Designing a nanobody against LpqH

The starting design was a 118-residue nanobody, modelled against a sheet and neighbouring loops of LpqH, a lipoprotein of Mycobacterium tuberculosis. All structures and binding effects described here came from computation rather than experiment.

Target sequence: MDSGPKVVIDGKDQNVTGSVVCTTAAGNVNIAIGGAATGIAAVLTDGNPPEVKSVGLGNVNGVTLGYTSGTGQGNASATKDGSHYKITGTATGVDMANPMSPVNKSFEIEVTCSTKLAAALEHHHHHH

Starting nanobody: QVQLQESGGGLVQPGGSLRLSCIASGRTSSLLVAGWFRQVPGKERTFVSGIDLNKGTTYYVNSVKGRFTISRDRAKNTVYLQMNSLKPEDTAVYYCAAFSDFLYKFYWGQGTQVTVSS

Computed backbone of the complex, before any changes:
Amino acid sequence: MDSGPKVVIDGKDQNVTGSVVCTTAAGNVNIAIGGAATGIAAVLTDGNPPEVKSVGLGNVNGVTLGYTSGTGQGNASATKDGSHYKITGTATGVDMANPMSPVNKSFEIEVTCSTKLAAALEHHHHHH
Amino acid sequence: QVQLQESGGGLVQPGGSLRLSCIASGRTSSLLVAGWFRQVPGKERTFVSGIDLNKGTTYYVNSVKGRFTISRDRAKNTVYLQMNSLKPEDTAVYYCAAFSDFLYKFYWGQGTQVTVSS
Repeated sequence: MDSGPKVVIDGKDQNVTGSVVCTTAAGNVNIAIGGAATGIAAVLTDGNPPEVKSVGLGNVNGVTLGYTSGTGQGNASATKDGSHYKITGTATGVDMANPMSPVNKSFEIEVTCSTKLAAALEHHHHHH
Repeated sequence: QVQLQESGGGLVQPGGSLRLSCIASGRTSSLLVAGWFRQVPGKERTFVSGIDLNKGTTYYVNSVKGRFTISRDRAKNTVYLQMNSLKPEDTAVYYCAAFSDFLYKFYWGQGTQVTVSS
């Protein structure tokens, strides 16, 4: 694991550790971040620039946060440089300690997908 | 998708009672919380009451505590607001709202008018 993910919510680093797993299927890149307890994931189109279909940020201090395209709530955009992705936007959630109090929080995710690196290693293998 | 439909509003004298209903349809299993907001013309919607759909915990703004009761019927996908001891300041459009963790989206009903006047 050479690069850890960066997850920032309302300017505060969430200090997420653990693996980044990326899979490409059916024109989408599915990104899972950290261990099973984080609930942090993203679905992007595999084009350039990627379009953000969804982001889940898990539960942050009692607030369930995320974004889904086409809902008219929140926003997100992504950029791609090789296997490096940056996803930014505004997630929507509910604060269960102050229920029915809608929240909107900024977020930033930076990750490097080892799945694209694995594909590059396949091309190298063809030389041997 | 989730759709919310309110009913039960109307005209009532001060001290009277009304019961609002909010029926949810569609992908209702993803709803975490539901509740009621109200809006007076020219002002923003304000929170009235909410319920945690899993735990059943209820919440109220101070001005309605002791007068309003929120409840749910899981089998009917319905949330109720029993409004007793109504006052003229309770006059507003009442909106049902719910939050889904499937789409990370708040859903709103179309509203039902409550008018409290002599």

Residues are numbered sequentially along each chain, not by an antibody scheme. The nanobody's CDR3 supplied much of the interface. Its F99 lay on target T92, G93 and V94, and its Y104 covered target G56, L65, G66 and Y67, while L103 and F106 formed backbone hydrogen bonds to target T68 and Q73. Residues from CDR1, CDR2 and the framework gathered around the target loop carrying M96, P99 and M100. Each candidate was made from, and compared with, the best design so far, called the parent sequence.

1. Y104R replaced the CDR3 tyrosine that rested on target G56, L65, G66 and Y67. The candidate ranked far worse and was dropped. It had no reliable bound model. Glycines leave the backbone of a sheet exposed, and a flexible, charged arginine probably covered that flat surface less well than a ring.

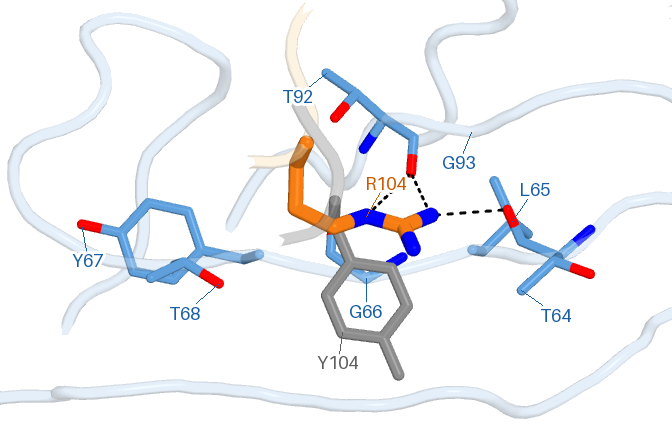
Y104R near target G66 and Y67, with the old side chain in gray, the new one in orange and target residues in blue. The close-ups each come from a single predicted structure, whose polar contacts are dashed; the description keeps to bonds found in a majority of the models.

2. A34W enlarged a CDR1 residue that grazed target M100, and Y59L replaced a CDR2 ring lying on target P99. The pair gave a predicted gain and became the parent sequence. W34 still only grazed M100, and L59 lightly touched target M96 and M100. Binder F37 gained contact with target P102, while binder F106 left M100. Repacking around this nonpolar loop may have helped, but neither edit could be credited alone.

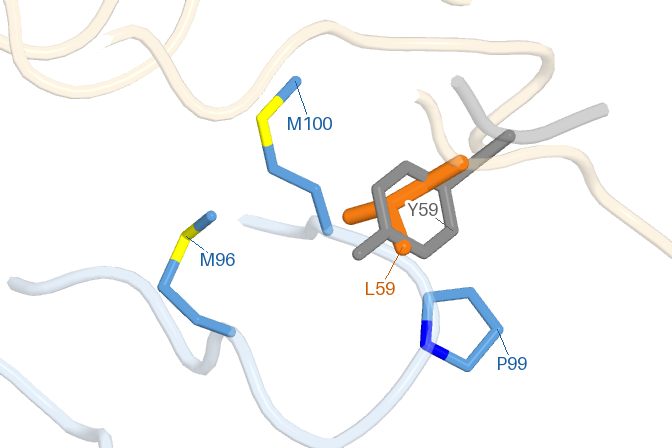
Y59L beside target M96, P99 and M100.

3. F99L and L103I changed CDR3, where F99 lay on target T92, G93 and V94, and L103 both touched target T68 and hydrogen-bonded to it through the backbone. A large predicted loss followed, and the parent sequence stayed. No dependable pose emerged. Losing the flat ring or adding a branch close to the bonded backbone could each have been responsible.

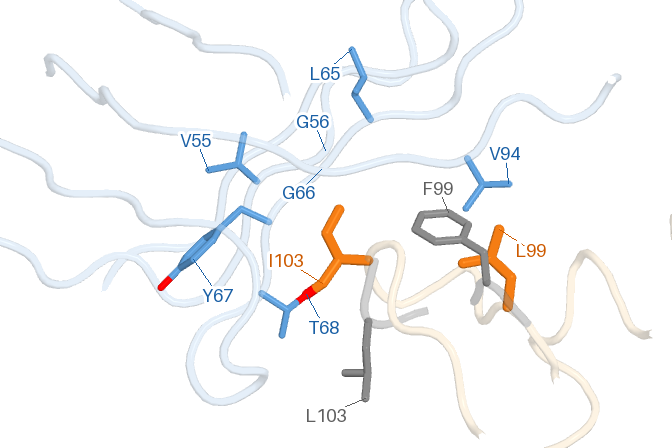
F99L and L103I with target G66, Y67, T68 and V94.

4. D52H altered a CDR2 residue resting against target M96. The ranking was essentially unchanged, and the edit was not kept. H52 held that contact and added a hydrogen bond to the M96 backbone, while binder F106 picked up target T92. A new hydrogen bond often replaces one with water, which may explain why it brought no clear benefit.

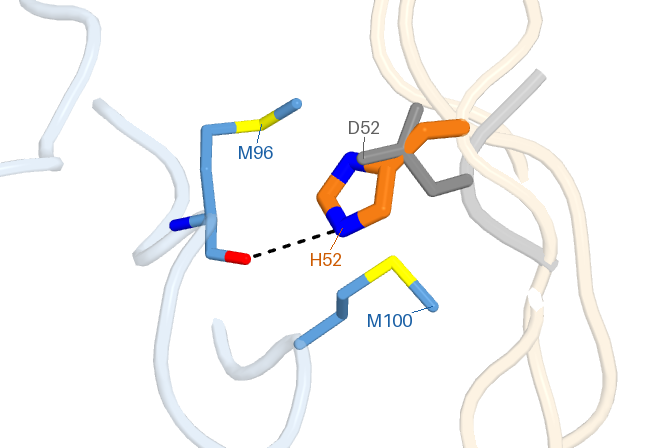
D52H next to target M96 and M100.

5. F99Y added a hydroxyl to the ring over target T92, G93 and V94, and Y104W enlarged the ring over target G56 and L65 through Y67. Together they were predicted to diminish binding sharply, and both were discarded. The candidate could not be placed with confidence. Although both positions stayed aromatic, one or both may have had little room for a different shape.

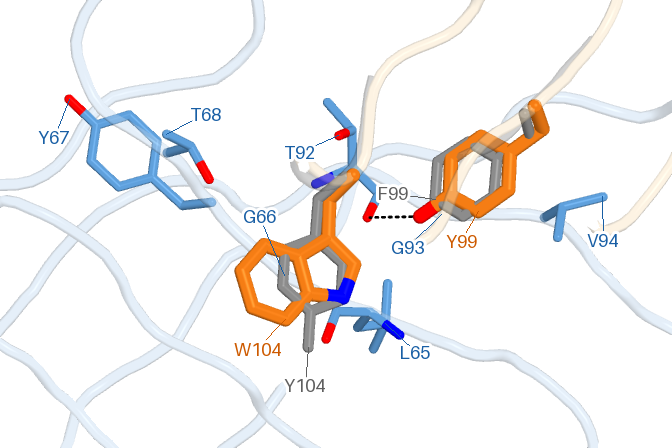
Y104W and F99Y with target L65 through T68 and T92 through V94.

6. L32Y put a ring at the CDR1 position touching target T64, while F99L removed the ring from target T92, G93 and V94. This candidate ranked far below the parent sequence and was set aside. Its pose was again uncertain. F99L, shared with candidate 3, was the natural suspect, though L32Y could also have contributed.

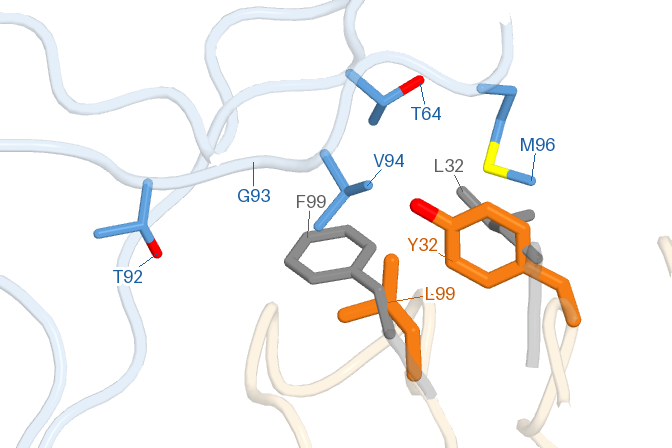
F99L and L32Y near target T64, T92, G93 and V94.

7. L59I reshaped the CDR2 side chain that brushed target M96 and M100, and K105Q removed the charge from a CDR3 residue lying on target T71 and Q73. The result was a predicted loss, so neither was retained. Q105 kept the same partners, I59 only skimmed target P99, and binder F106 gained target T92. Moving away from the methionines may have been costly, but the two edits could not be separated.

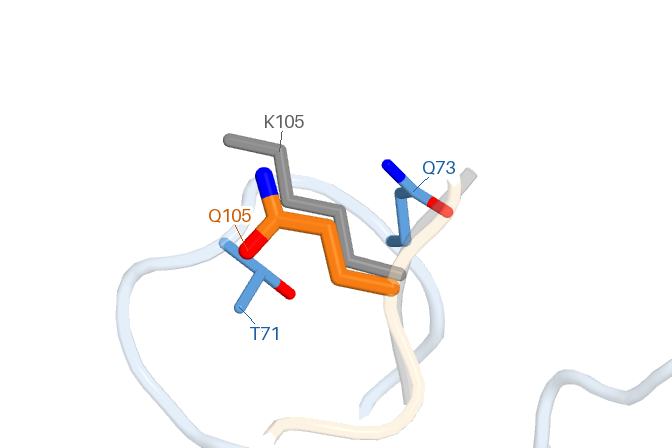
K105Q beside target T71 and Q73.

8. Y104F removed the hydroxyl from the tyrosine covering target G56, L65, G66 and Y67. It ranked level with the parent sequence, which was retained. F104 lost G56 but stayed on the other residues. The ring therefore seemed to do most of the work, with the hydroxyl adding little.

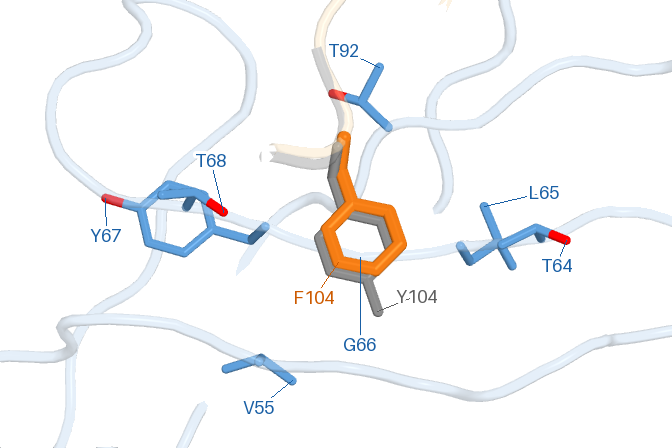
Y104F over target L65, G66 and Y67.

9. K105A cut the lysine against target T71 and Q73 down to a methyl group. The edit was predicted to boost binding and was carried forward. A105 still touched both residues. Binder L103 lost its packing against target T68 but kept the backbone hydrogen bond. The contact at 105 apparently needed only the base of the side chain, and alanine may have avoided the cost of confining a long, polar one.

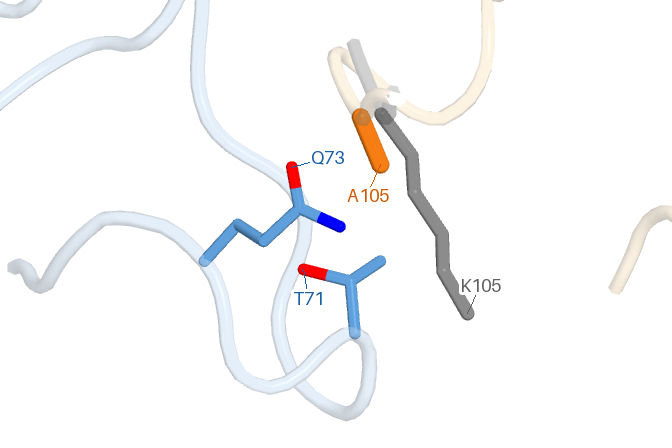
K105A with target T71 and Q73.

10. Y107N replaced a CDR3 tyrosine that only just reached target T71. The candidate ranked worse and went no further. N107 made no lasting target contact, and other binder residues shifted: V33 traded target M96 for P99, F106 traded target V94 for M100, and F47 lost target P99. The tyrosine may have helped position CDR3 despite touching so little itself.

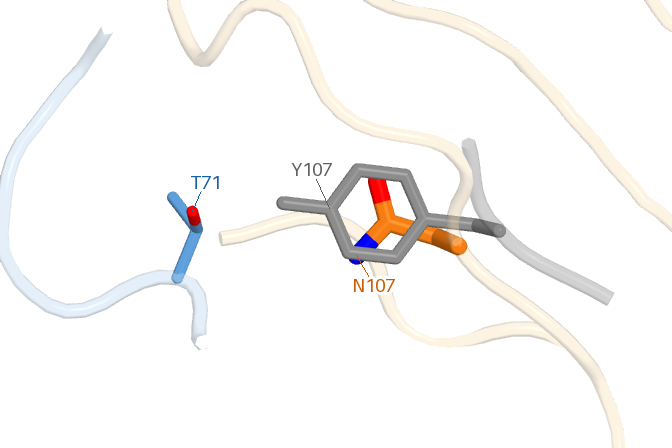
Y107N near target T71.

11. V33F enlarged a CDR1 residue that now nestled among target V94, M96 and M100, and F99L again replaced the ring on target T92, G93 and V94. Predicted binding fell steeply, leaving the parent sequence in place. No trustworthy pose was found. Phenylalanine might have crowded position 33, but the presence of F99L prevented any verdict on it.

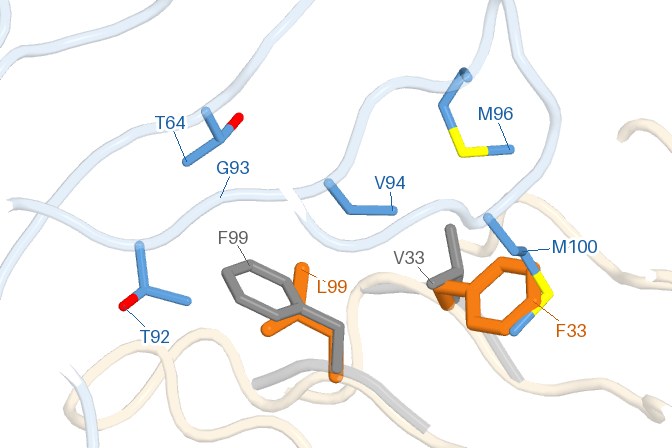
F99L and V33F laid onto the earlier design's pose, with target T92 through V94, M96 and M100.

12. Y104Q put an amide in place of the ring on target G56, L65, G66 and Y67. It ranked far worse and was rejected. As with arginine, the binding mode was unresolved. Since glutamine is neutral, the shared problem was probably the missing ring rather than charge alone.

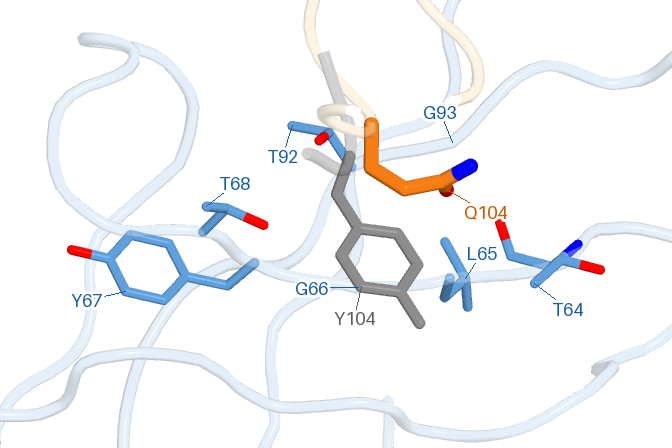
Y104Q near target L65, G66 and Y67.

13. V33L lengthened the side chain among target V94, M96 and M100, and Y104L swapped the ring on target G56 and L65 through Y67 for a branched nonpolar group. The combination produced a predicted loss and was not adopted. L33 held only M96 and L104 only G66, although binder F99 gained target T64. Both leucines covered less of the target than the residues they replaced, so either could have contributed.

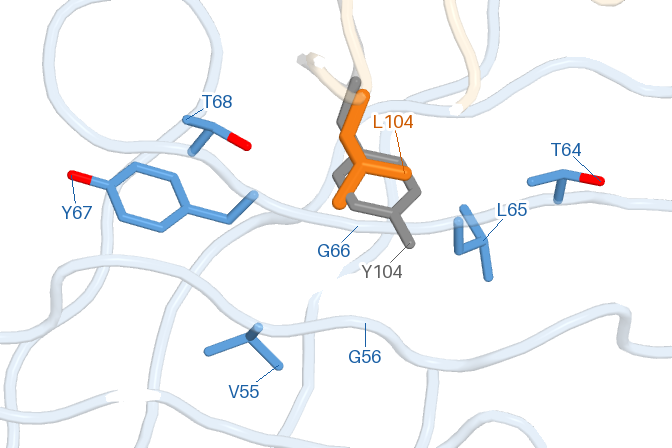
Y104L with target G56, L65, G66 and Y67.

14. F106W enlarged the CDR3 ring that lay on target V94 and P102, at a position with a backbone hydrogen bond to target Q73. The candidate ranked far better and became the parent sequence. W106 preserved those interactions and added a hydrogen bond to the backbone of target G93. Tryptophan has a ring NH that phenylalanine lacks. Unlike the bond from H52, this one formed amid the CDR3 packing, where shelter from water probably made it more valuable.

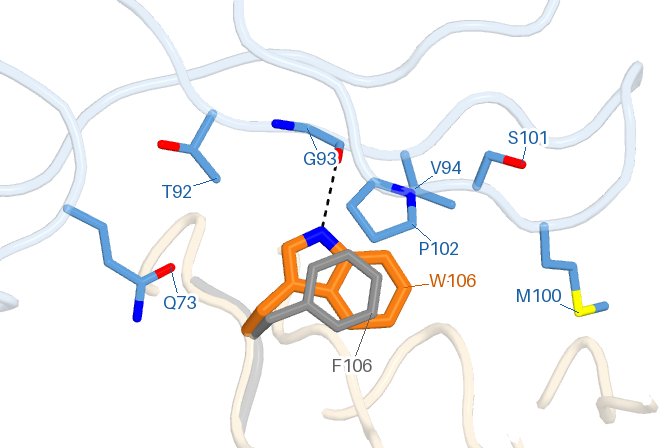
F106W among target Q73, G93, V94 and P102.

15. Y104L, this time alone, replaced the tyrosine spanning target G56, L65, G66 and Y67. A large predicted loss ruled it out. L104 again reached only G66. Set beside the tolerated phenylalanine, this suggested that nonpolar character was not enough and that the site needed a broad, flat face.

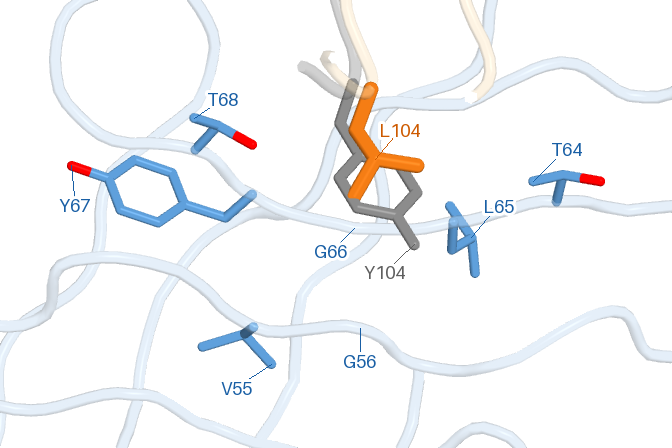
Y104L over target G56 and L65 through Y67.

16. F99L was also made alone, removing the ring from target T92, G93 and V94. It was predicted to diminish binding greatly, and the parent sequence stood. No credible pose remained, probably because leucine could not lie across the glycine as a ring did. This edit could by itself account for the losses in candidates 3, 6 and 11, leaving their partner edits unjudged.

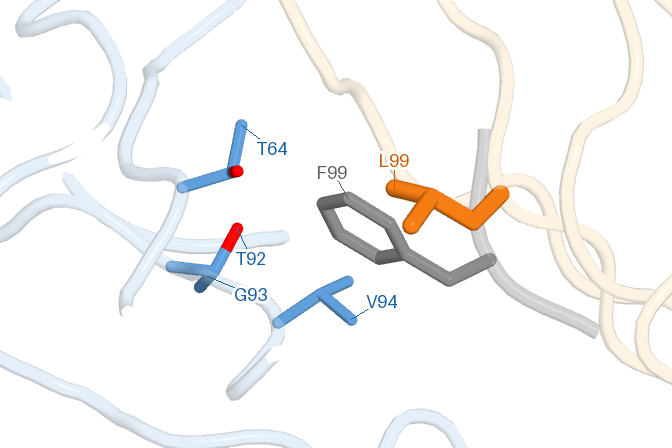
F99L beside target T64, T92, G93 and V94.

The best design overall was candidate 14, carrying A34W, Y59L, K105A and F106W. It ranked far better than the start, and its interface was predicted with confidence.

Final nanobody: QVQLQESGGGLVQPGGSLRLSCIASGRTSSLLVWGWFRQVPGKERTFVSGIDLNKGTTLYVNSVKGRFTISRDRAKNTVYLQMNSLKPEDTAVYYCAAFSDFLYAWYWGQGTQVTVSS

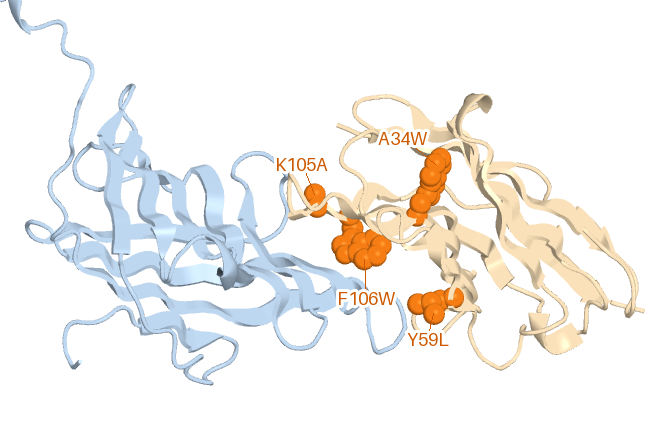
The whole final complex, with the target in pale blue, the binder in pale orange and side chains that differ from the start as orange spheres.

For this target, the predictions favored an interface carried by aromatic CDR3 residues: phenylalanine at 99 over target T92 through V94, tyrosine or phenylalanine at 104 over target L65 through Y67, and tryptophan at 106, packing on target V94 and P102 and hydrogen-bonding to G93. They also favored alanine at 105 and keeping tyrosine at 107. Backbone hydrogen bonds to target T68 and Q73 persisted in the final model, as did the nonpolar contacts of binder V33, F37, F47 and L59 around target M96 through P102. The clearest things to avoid were leucine at 99 and leucine, glutamine or arginine at 104. F99Y and Y104W, tried only as a pair, also fared badly, so even aromatic replacements called for caution.